# Side-chain changes in a nanobody against a Burkholderiales DNA-binding protein

The target, a DNA-binding protein from Burkholderiales: MTDDLARELNEQFVQQFGPILSSAELVKALGYSSMAAYRQAITRDTVPVPLFQIRNRRGRFALARDVAIWLSEQRRSATMGGSARSTNDAK

The starting nanobody binder, numbered sequentially along its chain: EVQLVESGGGQVETGGSLRLSCQASGSIFSSGMMAWFRQRPGKEREFVATILSGLGITTYGSSVKGRFTISRDNAKSTVYLQMNSLKPEDTAVYYCYARVDGRRSWGQGTQVTVSS

Every structure and outcome here was computed, not measured, with effects judged by comparing predicted interfaces.

## 1. R99Q+R103V

The first variant replaced two arginines in the binder's CDR3. Their original contacts were unknown, because the starting design could not be placed reliably on the target. Following R99Q+R103V, the binder was predicted to bind much more tightly, and this variant became the template.

Q99 lay against target Q74 and hydrogen-bonded to it, while V103 found no consistent partner. A neutral amide can both donate and accept hydrogen bonds, which may have suited Q74, but neither change was tested alone.

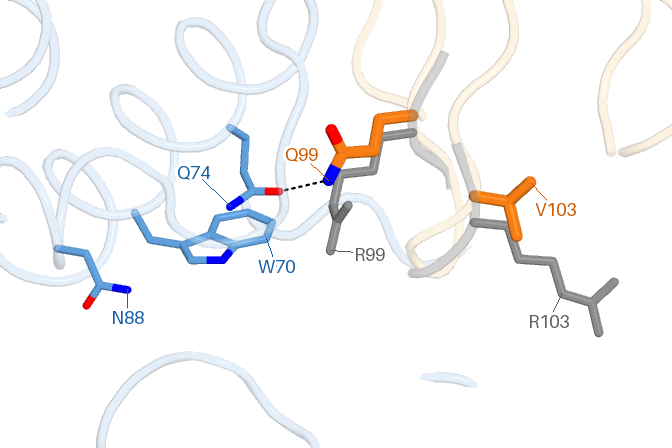
R99Q+R103V near target W70, Q74 and N88, with old side chains gray, new ones orange and target residues blue. In every panel, a dashed line is a polar contact in that particular model; some don't hold up in repeat predictions, and the text doesn't count them.

## 2. M33F+V100H

Binder M33, in CDR1, grazed target L71 and Q74, and V100, in CDR3, rested on target S33. In the M33F+V100H variant, the modelled association was far weaker than in the template, which was kept.

No dependable binding arrangement emerged. Both changes introduced rigid rings, and either might have been hard to accommodate.

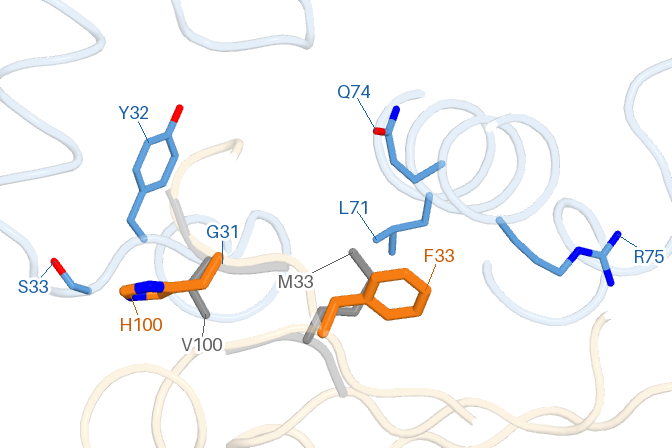
M33F+V100H with target G31, Y32, S33, L71, Q74 and R75.

## 3. Q99F

This change exchanged binder Q99, the hydrogen-bonding partner of target Q74, for phenylalanine. Q99F was expected to leave the binder much less able to bind, and it was dropped.

The binder's placement became uncertain. A phenyl ring cannot reproduce the amide's hydrogen bond, so the loss of that polar link was a plausible cause.

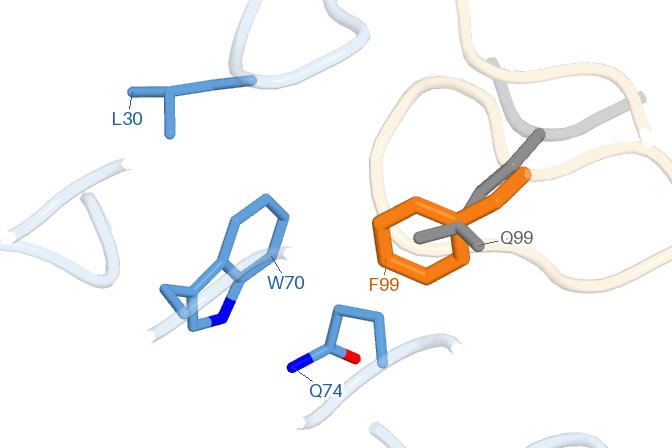
Q99F with target L30, W70 and Q74.

## 4. S53T+Q99F

Here the same replacement of Q74's partner was paired with a change at binder S53, a CDR2 residue that brushed target K28. S53T+Q99F compromised predicted affinity, so the template stayed.

F99 leaned on target W70 and Q74 without the hydrogen bond, and T53 had no lasting contact. Binder G32 gained a backbone hydrogen bond with target K28, and binder I57 reached target Q16. However, binder V100 left target S33, and binder R104 lost a hydrogen bond to target S77. The aromatic contact apparently did not repay the polar losses.

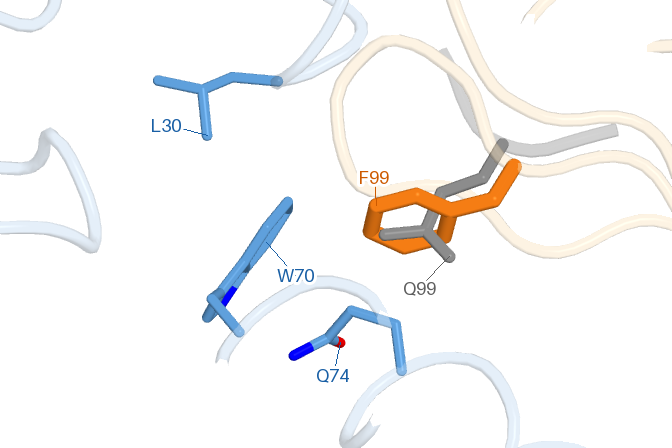
Q99F beside target L30, W70 and Q74.

## 5. T59D+V100Y+D101L+R104V

Binder T59, in CDR2, sat against target L5, E8 and L9. In CDR3, V100 touched target S33, while D101 hydrogen-bonded to target G31 and S33 and lay against Y32. Binder R104 hydrogen-bonded to target Q74 and S77. When all four were replaced, the computed verdict was severe impairment, and the variant was discarded.

The complex could not be modelled with confidence. Leucine and valine lack the hydrogen-bonding side chains of D101 and R104, and D59 might have been repelled by target E8. These possibilities could not be separated.

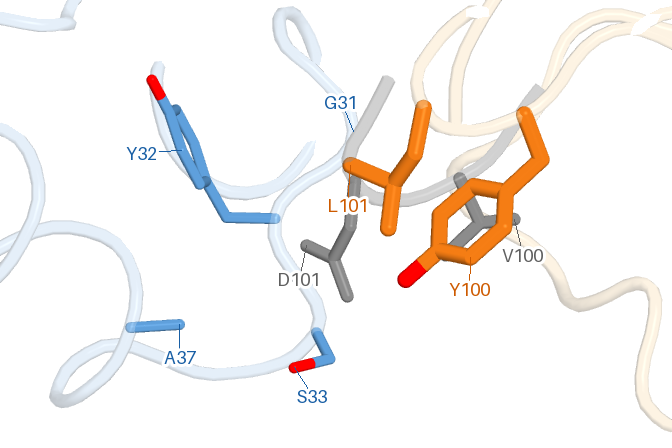
V100Y+D101L with target G31, Y32, S33 and A37.

## 6. S31I+S53G+G54L+R104K

Binder S31, in CDR1, skimmed target Y32, and S53 and G54, in CDR2, skimmed target K28. Binder R104 held target Q74 and S77 through hydrogen bonds. With these four changes in place, predicted binding was far weaker than for the template, which remained in use.

The binder shifted. Its L54 met target F17 and K28, but I31, G53 and K104 only grazed target G31, L71 and S77, respectively. Binder F47, L55 and I57 found new partners, while L52 lost target F13 and L71, and L55 lost target K28. Lysine kept arginine's charge without its hydrogen bonds, and the new nonpolar contacts seemingly could not replace the original fit.

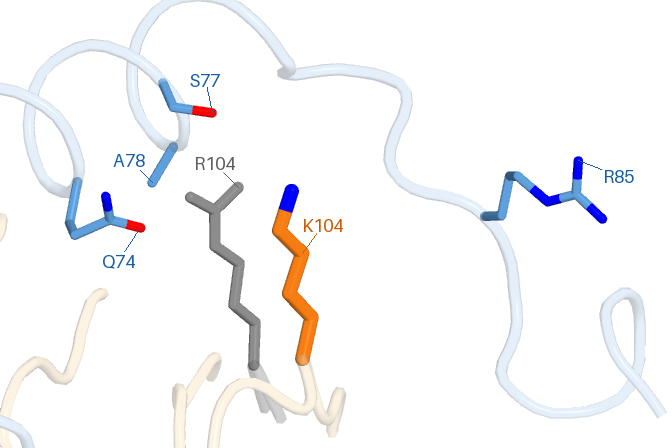
R104K with target Q74, S77, A78 and R85.

## 7. M33Y+D101Q

Binder M33 had only marginal contact with target L71 and Q74, whereas D101 engaged the target loop from G31 to S33. Following M33Y+D101Q, the binder was expected to hold the target much less tightly, and neither change was retained.

No reliable complex was obtained. Glutamine is longer than aspartate and uncharged, so it may have fitted the loop poorly, although the bulky tyrosine could also have been responsible.

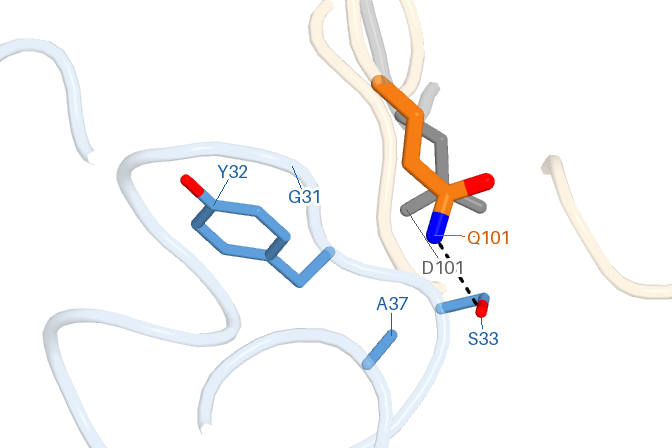
D101Q with target G31, Y32, S33 and A37.

## 8. S31T+S53G+G54N+T59I

Binder S31 lightly touched target Y32, S53 and G54 lightly touched target K28, and T59 rested on target L5, E8 and L9. In this four-change variant, the predicted association was much weaker than in the template, and it was set aside.

The binder had no well-defined position, leaving no contacts to explain the result. Moving a glycine from position 54 to 53 might have altered the preferred shape of CDR2.

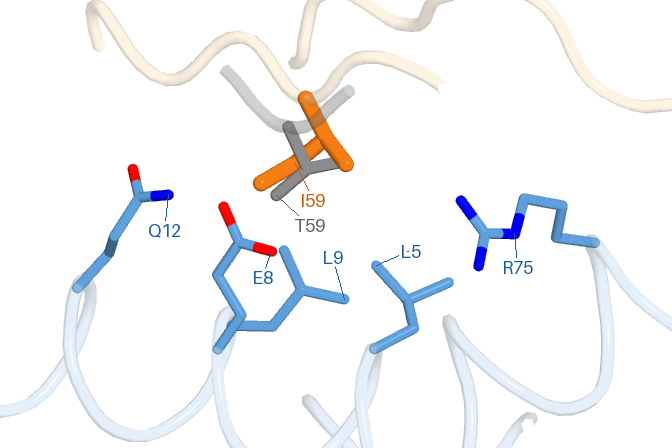
T59I with target L5, E8, L9, Q12 and R75.

## 9. L52W

Binder L52, in CDR2, nestled against the hydrophobic target residues F13 and L71. L52W was predicted to leave the binder far less able to bind, so leucine stayed.

W52 kept L71 and reached target L9 but lost F13. Because tryptophan is also largely hydrophobic, the likely problem was shape: its broad ring may not have fitted where leucine did.

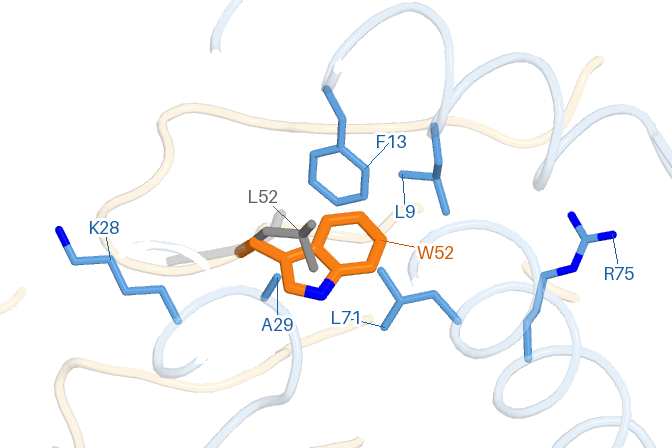
L52W with target L9, F13, K28, A29, L71 and R75.

## 10. V100H

Binder V100, which lay against target S33, was now changed alone. V100H sharply reduced computed affinity, and the template was unchanged.

The prediction no longer settled on a trustworthy arrangement. Histidine was therefore enough to unsettle this particular template, although valine's modest contact did not explain why.

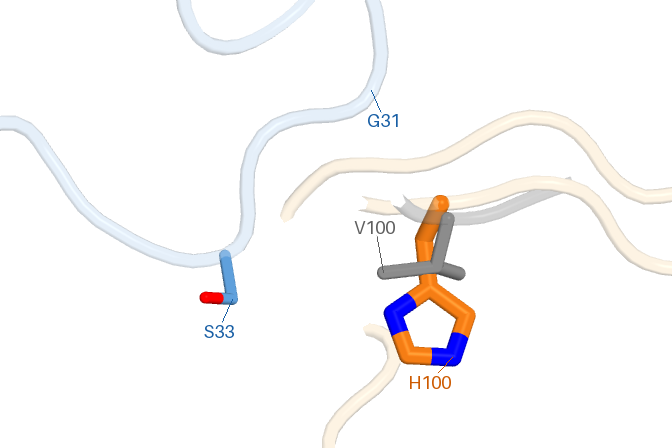
V100H with target G31 and S33.

## 11. L55E

Binder L55, in CDR2, covered target F17, K28 and A29. When L55E was introduced, the predicted result was a large impairment, and the change was rejected.

The binding position became unreliable. Glutamate might seem a natural partner for K28, but much of a lysine side chain is hydrocarbon. Together with F17 and A29, it probably formed a nonpolar patch where a carboxylate would be costly to bury.

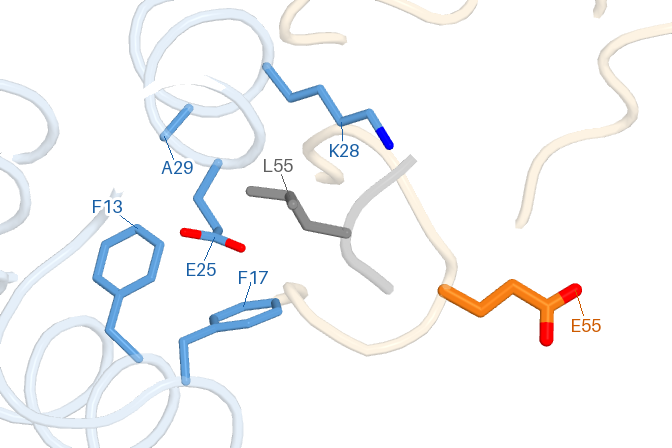
L55E laid onto the template's pose, with target F13, F17, E25, K28 and A29.

## 12. M33E+Q99F+V100H+R104K

Binder M33 brushed target L71 and Q74, and V100 touched target S33. Binder Q99 and R104 both hydrogen-bonded to target Q74, with R104 also bonding to S77. With these four changes in place, modelled binding was weaker than for the template, which was retained.

Binder E33 formed a salt bridge with target R75, F99 met target W70, and H100 rested on target S33. Binder S31 and G32 also gained contacts with target G31 and K28, respectively. Yet K104 merely grazed Q74 and S77, and binder D101 lost target Y32 and its hydrogen bonds to S33. The losses in CDR3 probably outweighed the new charge pair.

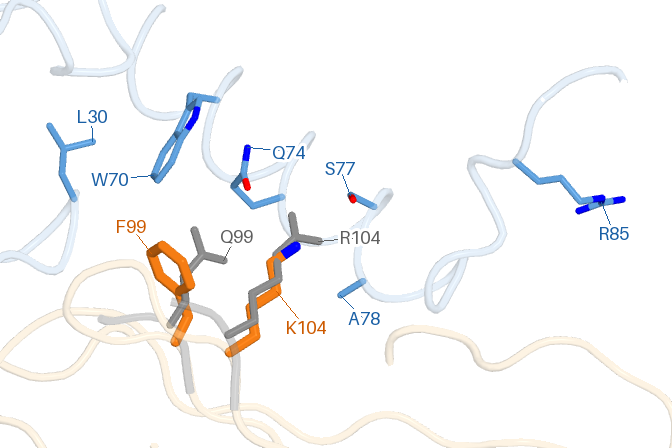
Q99F+R104K with target L30, W70, Q74, S77, A78 and R85.

## 13. S31W+L55Q

Binder S31 sat at the fringe of target Y32, and L55 lay across target F17, K28 and A29. Following S31W+L55Q, the binder was predicted to bind far less tightly, and the pair was not carried forward.

No credible docking arrangement remained. Like glutamate, glutamine put a polar group where leucine had covered a nonpolar patch, but the large tryptophan may have contributed too.

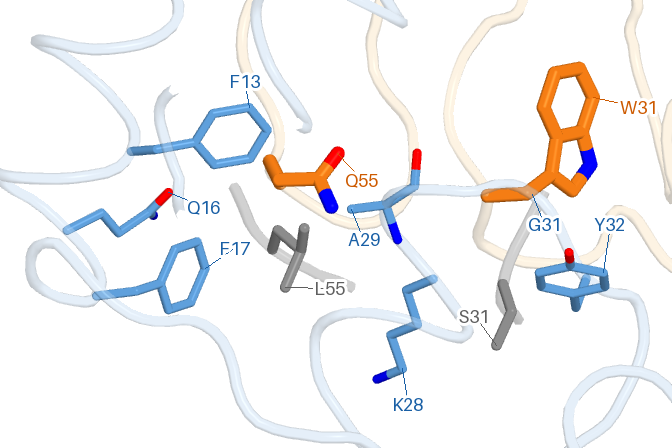
S31W+L55Q with target F13, Q16, F17, K28, A29, G31 and Y32.

## 14. M33I+Q99F

Binder M33 made glancing contact with target L71 and Q74, and Q99 hydrogen-bonded to Q74. In the M33I+Q99F variant, the computed association was weaker than in the template, so the template stood.

Binder I33 touched target G31, and F99 again lay against target W70. Every variant with F99 had fallen behind, which suggested that the polar link to Q74 was worth more than the aromatic contact.

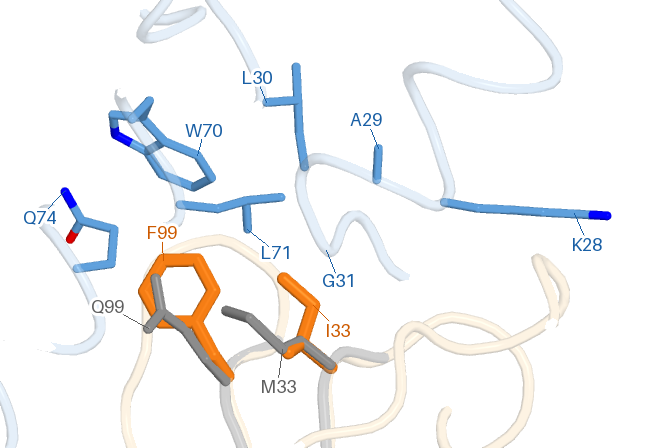
M33I+Q99F with target K28, A29, L30, G31, W70, L71 and Q74.

## 15. L55M+T59Y+V100P+D101T

In CDR2, binder L55 contacted target F17, K28 and A29, and T59 contacted target L5, E8 and L9. In CDR3, V100 and D101 engaged the target loop around S33. Changing all four was expected to leave the binder much less able to bind, and none of the changes was kept.

The binder could not be positioned reliably. Proline restricts the backbone and might have disturbed the neighbouring backbone hydrogen bond to target G31, but no single cause was established.

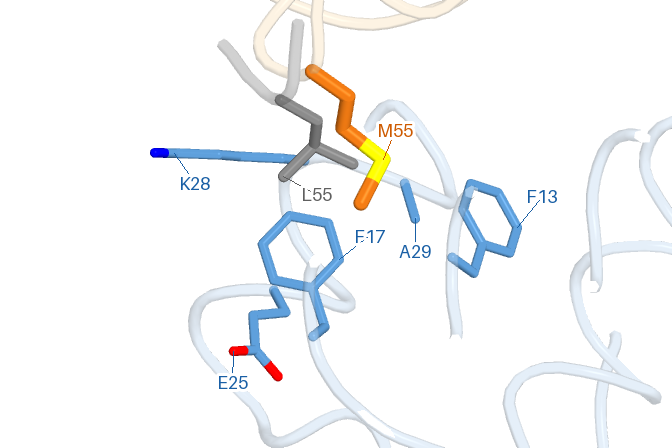
L55M with target F13, F17, E25, K28 and A29.

## 16. L52F+T58A

Binder L52 lay against target F13 and L71, and T58, also in CDR2, hydrogen-bonded through its backbone to target Q12. L52F+T58A greatly compromised predicted affinity, and the template was kept.

Like tryptophan before it, F52 contacted L9 and L71 but lost F13, again suggesting that a ring fitted poorly. A58 only brushed Q12. Since alanine has the same backbone groups as threonine, the missing bond hinted at a local displacement.

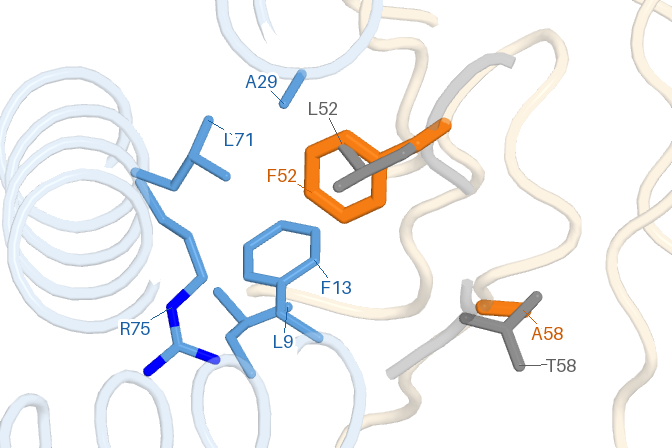
L52F+T58A with target L9, F13, A29, L71 and R75.

## 17. T50D

Binder T50, in CDR2, had no persistent contact with the target. When T50D was introduced, the computed verdict was improvement, and this variant became the new template.

D50 lay against target R75 and formed a salt bridge with it. That charge pair was the likely source of the gain. Binder E33 had reached the same arginine in variant 12, but here the bridge came without changes to CDR3.

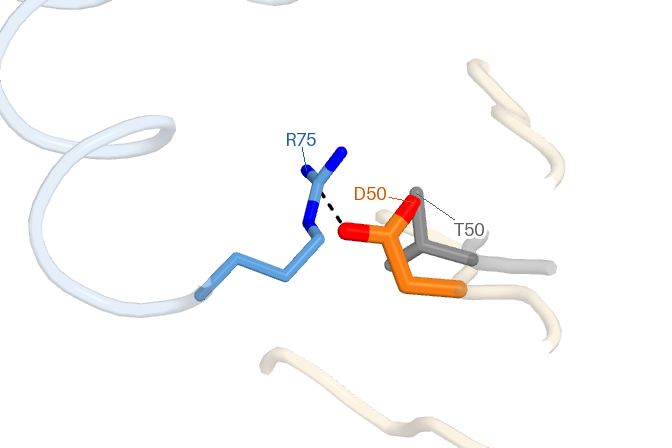
T50D with target R75.

## 18. F29L+S53T+T59L+V100H

In the new template, binder F29 (CDR1) and S53 (CDR2) had no stable target contacts. Binder T59 lay against target L5, E8 and L9, and V100 against target S33. With these four changes in place, predicted binding was far stronger than for the template, and all were adopted.

L29 and T53 still had no regular partners, L59 contacted E8 and L9, and H100 contacted S33. Binder S31, F47 and I57 gained contacts with target G31, L5 and Q16, respectively. Meanwhile, binder M33 lost target L71, D101 lost target Y32, and D50 kept its salt bridge but no longer nestled against R75.

Leucine may have suited the nonpolar surface near L9, but no change could be credited alone. V100H had been strongly unfavorable by itself, so its effect apparently depended on the surrounding sequence.

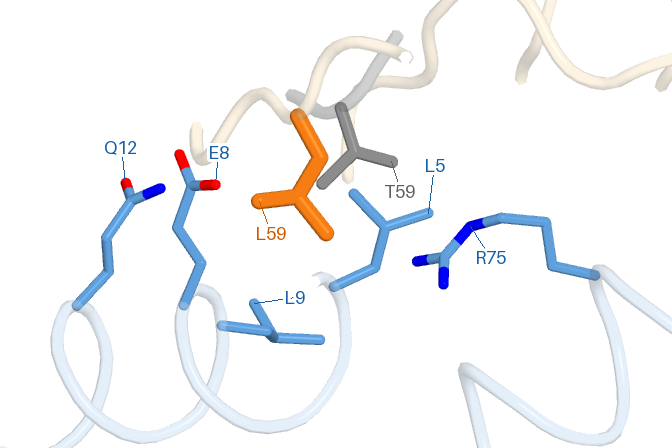
T59L with target L5, E8, L9, Q12 and R75.

## The final design and what the target favors

Variant 18 was the best overall, with a confidently modelled interface and far better predicted binding than the start. It carried F29L+T50D+S53T+T59L+R99Q+V100H+R103V.

Its sequence: EVQLVESGGGQVETGGSLRLSCQASGSILSSGMMAWFRQRPGKEREFVADILTGLGITLYGSSVKGRFTISRDNAKSTVYLQMNSLKPEDTAVYYCYAQHDGVRSWGQGTQVTVSS

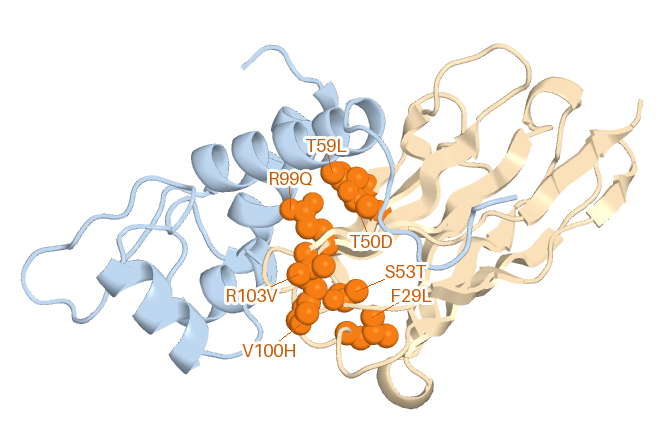
The whole final complex, with the target pale blue, the binder pale orange and side chains that differ from the start as orange spheres.

The predictions favored aliphatic side chains in CDR2 against the target's helices. Binder L52 fitted target F13 and L71, L55 covered F17, K28 and A29, I57 met Q12, F13 and Q16, and L59 met E8 and L9. An acidic residue at binder position 50 was favored opposite target R75.

In CDR3, the predictions favored specific polar groups: glutamine at 99 for target Q74, and arginine at 104 for Q74 and S77. Aspartate at 101, whose backbone bonded to target G31, was also best retained, although 101 and 104 were only ever changed alongside other positions.

Backbone hydrogen bonds also joined binder G32 to target K28 and binder T58 to target Q12. From the framework, F37 and W106 joined CDR3's Y97 around target A78, F47 contacted target L5 and R75, and K65 formed a salt bridge with target E8.

The predictions argued against aromatic rings at binder position 52, charged or polar residues at 55, phenylalanine at 99 and, less certainly, lysine at 104. Histidine at 100 was supported only together with the other changes in the final design.